Scientist: The target is a bacterial histidine triad (HIT) protein, and the binder is a 79-residue minibinder.

Target sequence: MDRLWAPWRVEYLTQPPAPGCIFCAEGDDRELLIIHRTPLARVMLNRYPYSNGHLLVSLHRHTGELGDLSGEEMQELFRAVALCREVLIRASRPDGFNIGLNLGKVAGAGVEDHLHLHVVPRWNGDSNFMSAVADTRVIPEDLLATYDRLRPFFPGREDS

Starting binder sequence: GDDDSFRQYYYMFEGDGFTIKVELLYDPEDNKVFFWFEINNHKDDDDDDDGITDEEIEKFEEAFVEAFKKAEEIAKEAQ

Backbone model:
């Protein structure tokens, strides 16, 4: 079966990344869609979301190997994912979440991409809503508007 | 052919007002493992849930460690 429960995998394969690693990029946070930072990790709004508010969590350090993570790094990733869940609950009240990651070889090095976790909010009736929206010719959210709407729910950068 | 099925494993953890279901999916054709966490809130509303609890963090970490160990076993057996 080549249909996976990780729809962001298809997005990754069909949308070539900008030159360089987007999870390592430095610059203006709003321009880079970095919505929250912790000492070891960052939260980014996904430029190609599967659902409204789809977030990505990664370490600042470029690594693709799960076995390369320190305990502190692992814990900070989990805390960041938990924070994303809390923020999305307060901002948009999803009915649940799909959270996941893609690993190449588990026993060896993962894909040499930058390791990141997806946090995808879900609402009951997602599939049924598609038929009602199917005759709307454009439903793109302005990513920066979504960014600006979600950002106030995160704690400030100086606190993290 | 006959080995075209994905191998799926499930772990369930329950806490006060939440469940965490961990699904591990192994794709033998690409030799890839996907971790899939489904977190469902059972609380009626979000009035007394001011943040993630230490219990939720601990359960999340425990589920991830178990899923990772299982993924290593699957990768070993597939190779």
């Amino acid at each position: 079966m080549d249909r996976l429960w990780a729809p962001w995998r298809v997005e990754y394969l069909t949308q070539p990344p900008a030159p360089g690693c987007i999870f390592c990029a430095e610059g203006d946070d709003r321009e880079l869609l970095i919505i929250h930072r912790t000492p070891l990790a960052r939260v980014m709004l996904n430029r190609y979301p599967y659902s409204n508010g789809h977030l990505l969590v990664s370490l600042h350090r470029h690594t693709g190997e799960l076995g390369d993570l320190s305990g502190e790094e692992m814990q900070e990733l989990f805390r960041a994912v938990a924070l994303c869940r809390e923020v999305l609950i307060r901002a948009s009240r999803p009915d649940g979440f799909n959270i996941g990651l893609n690993l190449g070889k588990v026993a060896g090095a993962g894909v040499e991409d930058h390791l990141h976790l997806h946090v995808v909010p879900r609402w009951n009736g997602d599939s049924n809503f598609m038929s009602a929206v199917a005759d709307t010719r454009v439903i793109p959210e302005d990513l920066l508007a979504t960014y600006d709407r979600l950002r106030p729910f995160f704690p400030g950068r100086e606190d993290s | 052919g006959d080995d075209d099925s994905f191998r799926q494993y499930y772990y369930m953890f329950e806490g006060d007002g939440f469940t965490i279901k961990v699904e591990l999916l192994y794709d033998p054709e690409d030799n890839k493992v996907f971790f899939w966490f489904e977190i469902n809130n059972h609380k009626d509303d979000d009035d007394d849930d001011d943040g993630i609890t230490d219990e939720e963090i601990e359960k999340f970490e425990e589920a991830f460690v178990e899923a990772f160990k299982k993924a290593e076993e699957i990768a070993k057996e597939a190779q």

Colleague: Everything here is computed, not measured: the complexes are predicted structures, and each mutation's effect on binding is judged from how the modelled interface scores.

Scientist: The first candidate carries four mutations in the binder's helix 2: phenylalanine 60 to methionine, glutamate 61 to asparagine, phenylalanine 64 to glutamate and phenylalanine 68 to glutamate. How does it fare?

Colleague: It scores below the starting design, which stays the baseline. Neither version is placed reliably on the target, so no contacts can be compared. The group removes three aromatic side chains and adds two acids, which may leave the helix with less greasy surface to bury, but that is only an inference.

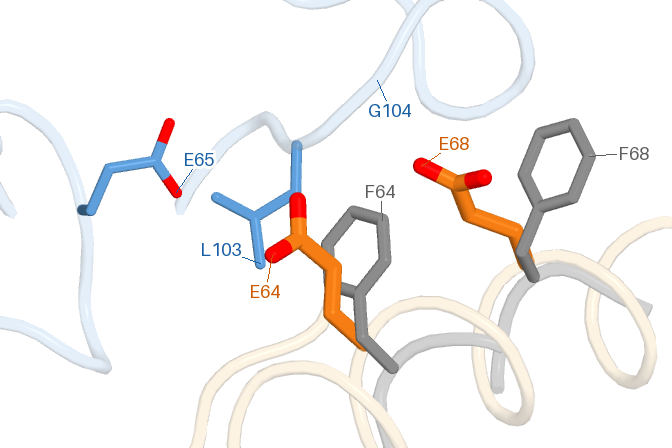
Phenylalanine 64 to glutamate and phenylalanine 68 to glutamate, with the old side chains in gray, the new ones in orange and target residues Glu65, Leu103 and Gly104 in blue. Each close-up shows one of several predicted models, with close polar atoms joined by dashes; the text follows the consensus of the predictions, so the two can differ.

Scientist: Next is a single mutation in strand 2 of the binder, leucine 25 to methionine.

Colleague: Predicted binding is stronger, and this becomes the baseline. The model now settles on a pose, with the binder's strand 3 and helix 2 against the target. Met25 itself has no lasting contact there, so the contacts don't explain the gain.

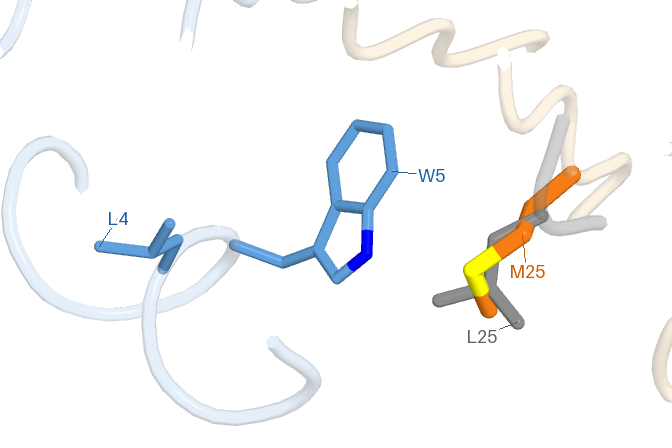
Leucine 25 to methionine, shown with target residues Leu4 and Trp5.

Scientist: On that baseline, a candidate combines valine 33 to isoleucine and tryptophan 36 to tyrosine in strand 3, aspartate 49 to glutamate in a loop, and phenylalanine 60 to isoleucine in helix 2.

Colleague: The combination is predicted to be damaging, so the baseline stands. Before the change, Trp36 lies against the target's Asn98, Ile99, Gly100, His118 and Val120, while Phe60 covers Phe78 and Val81. Afterwards the model finds no dependable pose. Losing aromatic bulk at both positions could contribute, though four mutations came together.

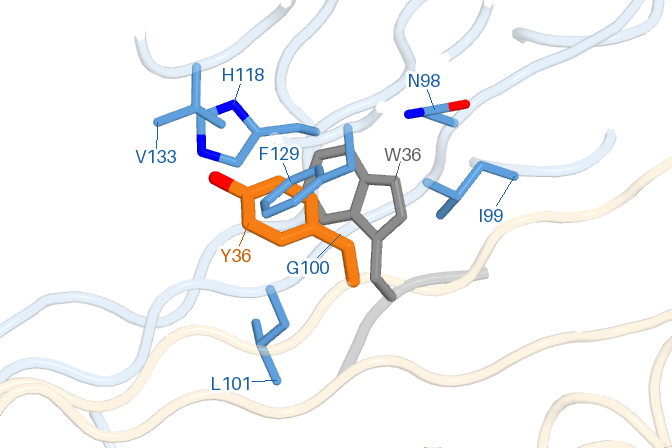
Tryptophan 36 to tyrosine, shown with target residues Asn98, Ile99, Gly100, Leu101, His118, Phe129 and Val133.

Scientist: What if only two of those are made, tryptophan 36 to tyrosine and phenylalanine 60 to isoleucine?

Colleague: This candidate also scores below the baseline, which is kept. The reliable pose disappears again, so the pair is enough to do harm without the other two. Both replacements are smaller than the originals, which probably leaves the target's greasy surface less well covered. Which of the two matters more remains open.

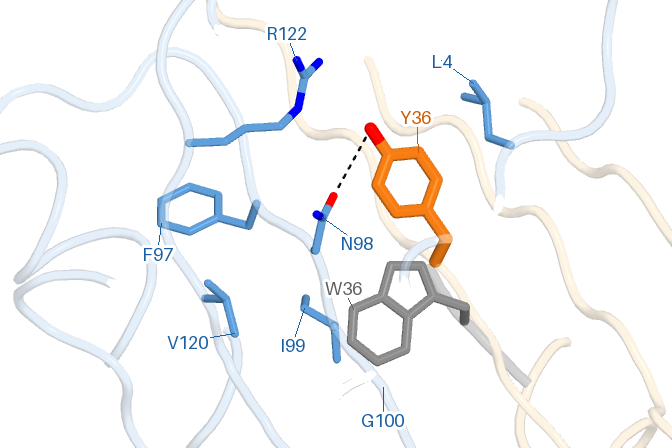
Tryptophan 36 to tyrosine, shown with target residues Leu4, Phe97, Asn98, Ile99, Gly100, Val120 and Arg122.

Scientist: Now isoleucine 52 to methionine, in the loop before helix 2, together with glutamate 61 to alanine in that helix.

Colleague: By the model, this one is more likely to bind, and it becomes the baseline. Met52 keeps the old contacts with the target's Ala82 and Arg85. Ala61 gives up a hydrogen bond to Gln75 but still touches Phe78. The pose shifts, bringing Ile57 onto Ala82 and Phe64 onto Leu66. Removing a charge beside greasy Phe78 may help, but the two mutations aren't separated.

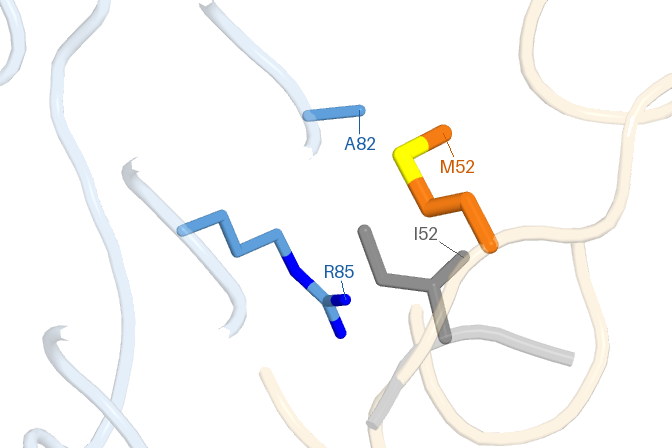
Isoleucine 52 to methionine, shown with target residues Ala82 and Arg85.

Scientist: The next candidate puts in two acids: lysine 32 to glutamate in strand 3 and phenylalanine 68 to glutamate in helix 2.

Colleague: Predicted binding is weaker, and the baseline doesn't change. Glu32 does gain a salt bridge with the target's Lys105. Glu68, however, sits where Phe68 did, against Leu66 and Leu103, and a charged group is likely a poor match for two leucines. The pose also moves, and Asn41 loses its backbone pairing with Asp95.

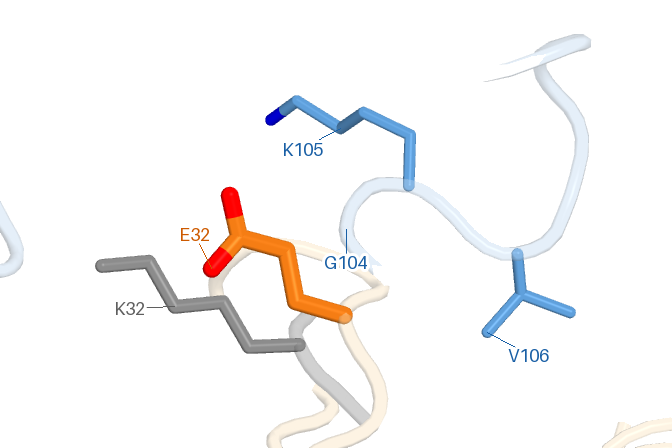
Lysine 32 to glutamate, shown with target residues Gly104, Lys105 and Val106.

Scientist: Then four at once: aspartate 50 to glutamate and glycine 51 to leucine in the loop, alanine 61 to arginine in helix 2, and glutamine 79 to glutamate at the binder's tail.

Colleague: That set is predicted to be damaging, so it is dropped. The contact list looks respectable: Glu50 forms a salt bridge with the target's Arg93, Leu51 rests on Glu86, and Arg61 reaches Met74 as well as Phe78. One possible cost is placing a long, charged arginine against those greasy residues, but the contacts don't settle it.

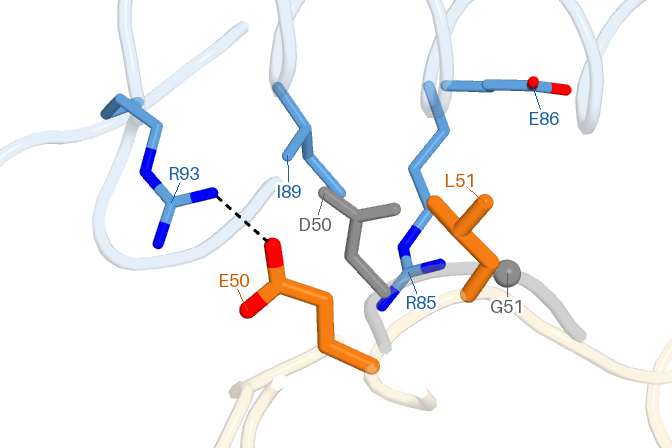
Aspartate 50 to glutamate and glycine 51 to leucine, shown with target residues Arg85, Glu86, Ile89 and Arg93.

Scientist: How about isoleucine 39 to leucine in strand 3 with phenylalanine 68 to tyrosine in helix 2?

Colleague: The pair is tolerated: it scores level with the baseline, which is retained. Leu39 keeps its backbone pairing with the target's Phe97 and its contact with Ile99, and adds Phe97 and Arg85. Tyr68 still covers Leu66 and Leu103, and its side chain bonds to the backbone of Gly64. Both changes preserve greasy bulk, which may be why little is lost.

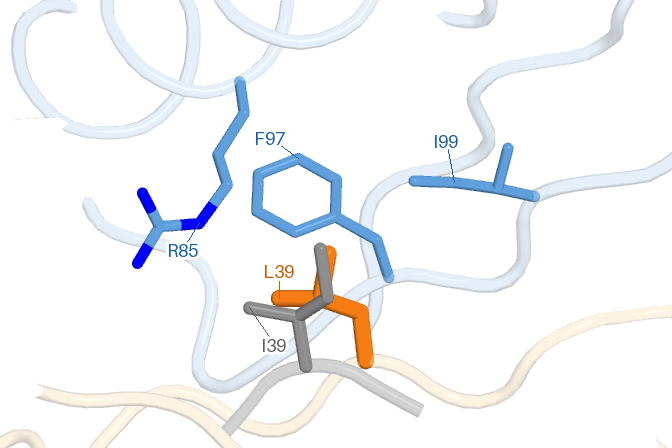
Isoleucine 39 to leucine, shown with target residues Arg85, Phe97 and Ile99.

Scientist: A single mutation next, asparagine 31 to glycine, at the start of strand 3.

Colleague: The candidate is less likely to bind, by the model, so the baseline holds. Asn31 only grazes the target's Gly104 and Lys105, and Gly31 has no lasting contact at all. Elsewhere, Met52 comes away from Arg85 and Phe60 from Ile99. Glycine is the most flexible residue, so it may loosen the strand.

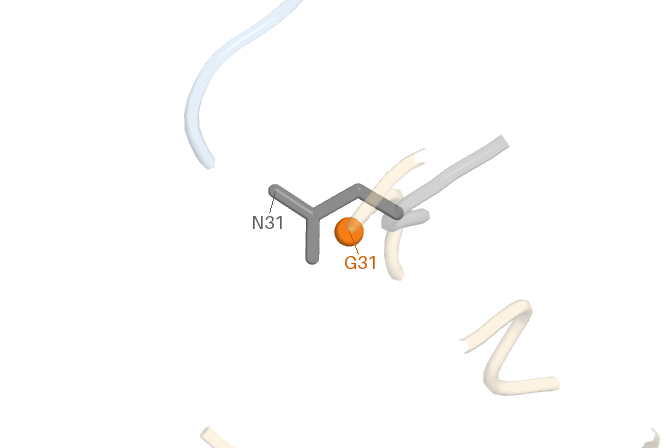
Asparagine 31 to glycine, with no target residue close enough to be drawn.

Scientist: And valine 33 to isoleucine on its own, in the same strand?

Colleague: No real change is predicted, and the baseline remains as it was. The backbone pairing with the target's Leu103 survives, and Ile33 also rests on that leucine, while Met52 loses Arg85. One extra carbon on a side chain that is already greasy is a small change, which fits the flat result.

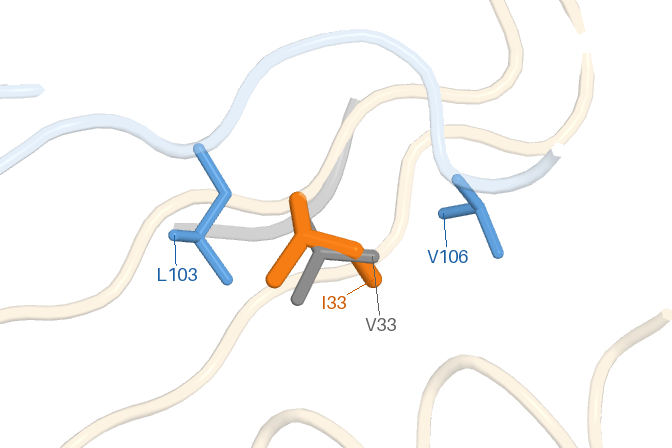
Valine 33 to isoleucine, shown with target residues Leu103 and Val106.

Scientist: The next candidate changes three neighbours in strand 3, phenylalanine 35 to isoleucine, tryptophan 36 to phenylalanine and phenylalanine 37 to methionine, plus phenylalanine 68 to tyrosine in helix 2.

Colleague: It scores above the baseline and replaces it. Ile35 and Met37 keep their backbone pairing with the target's Leu101 and Ile99. Phe36 leaves Trp36's old surroundings and lies on Ala6 and Trp8 instead. Tyr68 still covers Leu66 and Leu103. All four new residues remain largely greasy, which plausibly suits this surface, but no single one can take the credit.

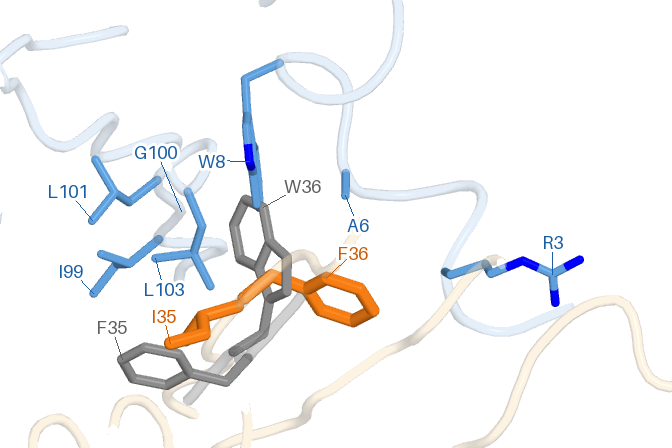
Tryptophan 36 to phenylalanine and phenylalanine 35 to isoleucine, shown with target residues Arg3, Ala6, Trp8, Ile99, Gly100, Leu101 and Leu103.

Scientist: From there, phenylalanine 6 to methionine in helix 1, phenylalanine 18 to tryptophan in strand 2, aspartate 50 to asparagine in the loop, and tyrosine 68 to tryptophan in helix 2.

Colleague: Predicted binding is weaker, and the baseline is unchanged. Met6 loses a faint touch on the target's Arg3, and Trp18 meets Arg85 less fully than Phe18 did. Asn50 keeps its backbone bond to Arg85, and Trp68 still covers Leu66 and Leu103. These small differences don't identify a culprit.

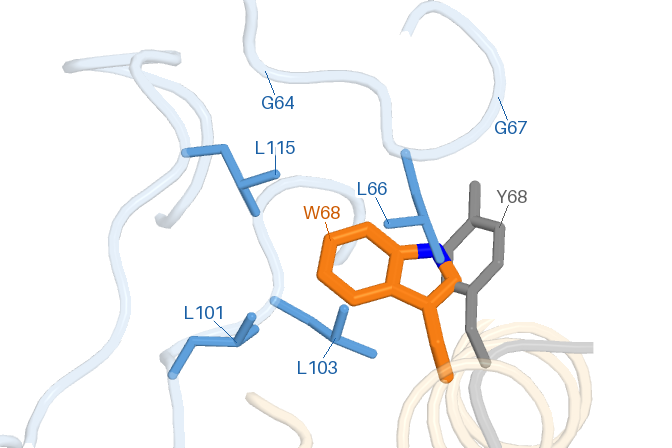
Tyrosine 68 to tryptophan, shown with target residues Gly64, Leu66, Gly67, Leu101, Leu103 and Leu115.

Scientist: What does glutamate 72 to lysine do, further along helix 2?

Colleague: Alone, it is predicted to be damaging, so Glu72 stays. That is surprising, because Glu72 has no steady partner, whereas Lys72 forms a salt bridge with the target's Glu65. Meanwhile Asp50 loses its backbone bond to Arg85, and Phe64 exchanges Met74 for Leu117. The contacts don't really account for the drop, but a new salt bridge clearly guarantees nothing.

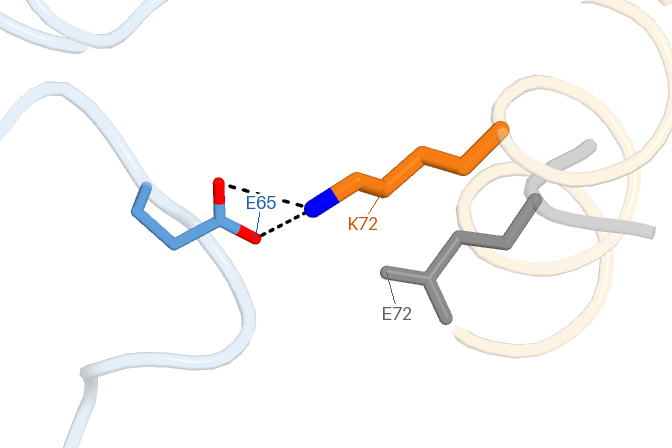
Glutamate 72 to lysine, shown with target residue Glu65.

Scientist: Now valine 33 to isoleucine and isoleucine 39 to leucine in strand 3, aspartate 50 to tyrosine in the loop, and aspartate 54 to glutamate at the start of helix 2.

Colleague: This candidate is predicted to be advantageous and becomes the baseline. Ile33 and Leu39 largely keep their contacts. Tyr50 retains the backbone bond to the target's Arg85 and now also lies across Glu86, Ile89 and Arg90. Glu54 keeps the salt bridge with Arg79 and adds hydrogen bonds to Gln75. Tyrosine's larger surface may help, though the mutations weren't tested separately here.

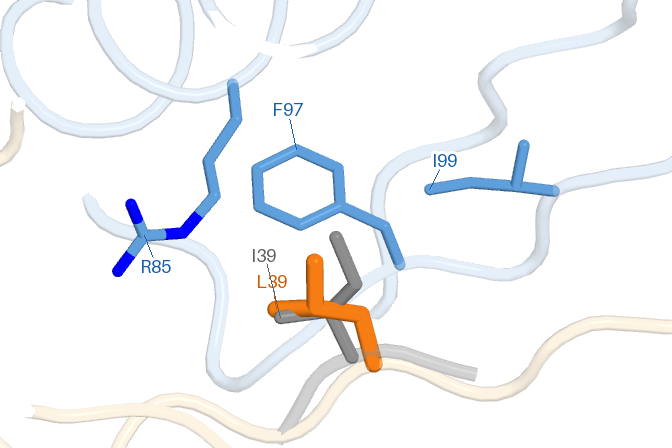
Isoleucine 39 to leucine, shown with target residues Arg85, Phe97 and Ile99.

Scientist: Next, isoleucine 35 to glutamine, phenylalanine 36 to tyrosine and asparagine 40 to serine in strand 3, with phenylalanine 64 to histidine in helix 2.

Colleague: It scores far below the baseline and is set aside. His64 touches only Phe78, where Phe64 also covered the target's Leu66, Leu101 and Leu117. Tyr36 loses Trp8, and Ser40 loses Asn40's hydrogen bond to Arg122. More polar side chains probably suit the greasy part of this site badly, though the blame can't be divided among the four.

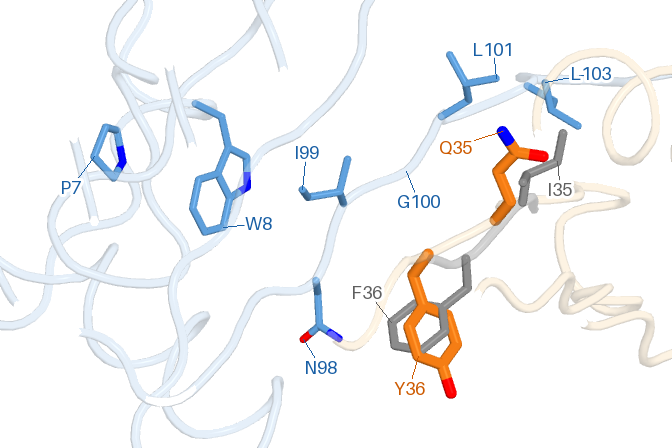
Phenylalanine 36 to tyrosine and isoleucine 35 to glutamine, shown with target residues Pro7, Trp8, Asn98, Ile99, Gly100, Leu101 and Leu103.

Scientist: Then glutamate 23 to leucine in strand 2, leucine 39 to alanine and asparagine 40 to isoleucine in strand 3, and glutamate 54 to lysine in helix 2.

Colleague: Again the predicted loss is large, and the baseline survives. Leu23 gains the target's Leu4, but Ala39 only brushes Phe97, Ile40 loses the bond to Arg122, and Lys54 has no steady contact in place of Glu54's links to Arg79 and Gln75. Lysine facing arginine likely repels it, which may be part of the damage.

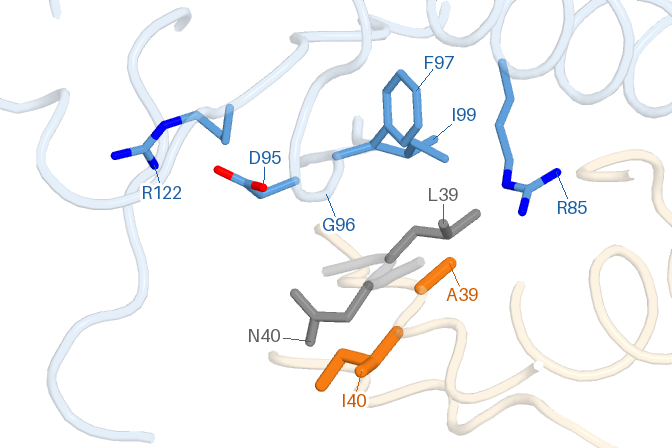
Leucine 39 to alanine and asparagine 40 to isoleucine, shown with target residues Arg85, Asp95, Gly96, Phe97, Ile99 and Arg122.

Scientist: And tyrosine 10 to serine in strand 1 with valine 65 to leucine in helix 2?

Colleague: The model favors this pair over the baseline, so both mutations are kept. Neither position explains why: residue 10 has no steady contact before or after, and Leu65 touches the target's Met74 more lightly than Val65 did. Elsewhere, Lys32 gains Lys105 and Ile35 gains Leu101, while Phe34 loses Asn102.

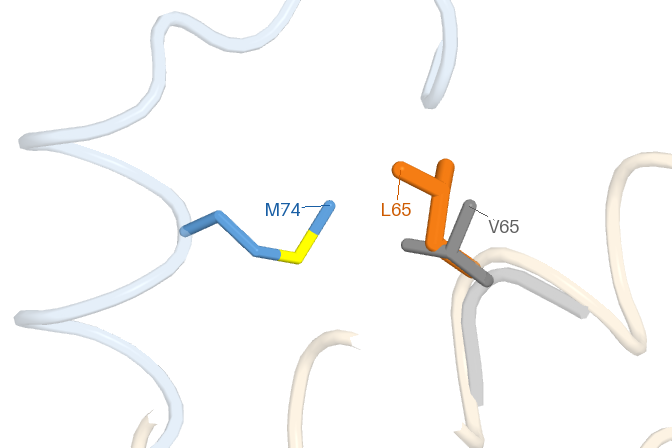
Valine 65 to leucine, shown with target residue Met74.

Scientist: Where does that leave the design?

Colleague: That candidate is the best of the series. It is predicted to bind far better than the start, and the model now places it with confidence.

Final binder sequence: GDDDSFRQYSYMFEGDGFTIKVELMYDPEDNKIFIFMELNNHKDDDDDDYGMTEEEIEKFAEAFLEAYKKAEEIAKEAQ

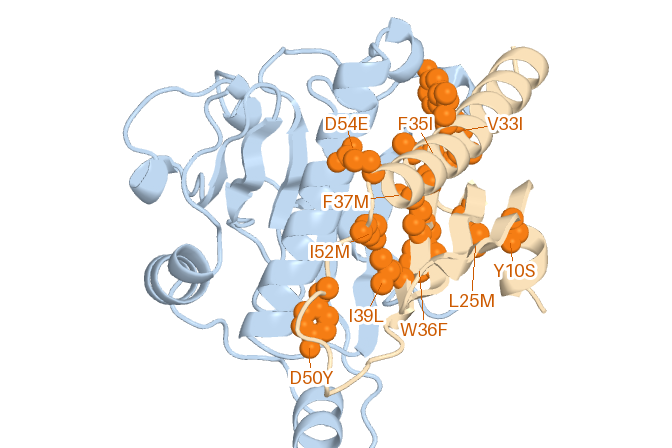
The whole final complex, with the target in pale blue, the binder in pale orange and the side chains that differ from the start as orange spheres.

Scientist: So what does this target want from a binder?

Colleague: The predictions favor a greasy centre with polar and charged contacts around it. Strand 3 pairs its backbone with the target's strand from Asp95 to Val106. Along it, Ile33, Ile35, Met37 and Leu39 supply greasy side chains. Valine does about as well as isoleucine at 33, while glutamine at 35 and alanine at 39 appear only in groups that score far worse.

Position 36 accepts tryptophan or phenylalanine in good designs, whereas every group with tyrosine there falls short. In helix 2, Phe60, Phe64 and Tyr68 cover greasy target residues, including Phe78 and Leu66. Phenylalanine also works at 68, but groups with glutamate there do worse, as do those with glutamate or histidine at 64.

Around the edge, the target offers arginines. Glu54 meets Arg79, Asn40 meets Arg122, and Tyr50 spreads over Ile89 and Arg90. The predictions favor keeping an acid at 54 and asparagine at 40, although their replacements were only tried in groups.

Scientist: And what is best avoided?

Colleague: Polar or charged replacements in the greasy centre, and lysine facing Arg79. Only two harmful mutations were tested alone, glycine at 31 and lysine at 72, so those are the clearest individual warnings. The lysine also shows that an added salt bridge needn't improve the predicted binding.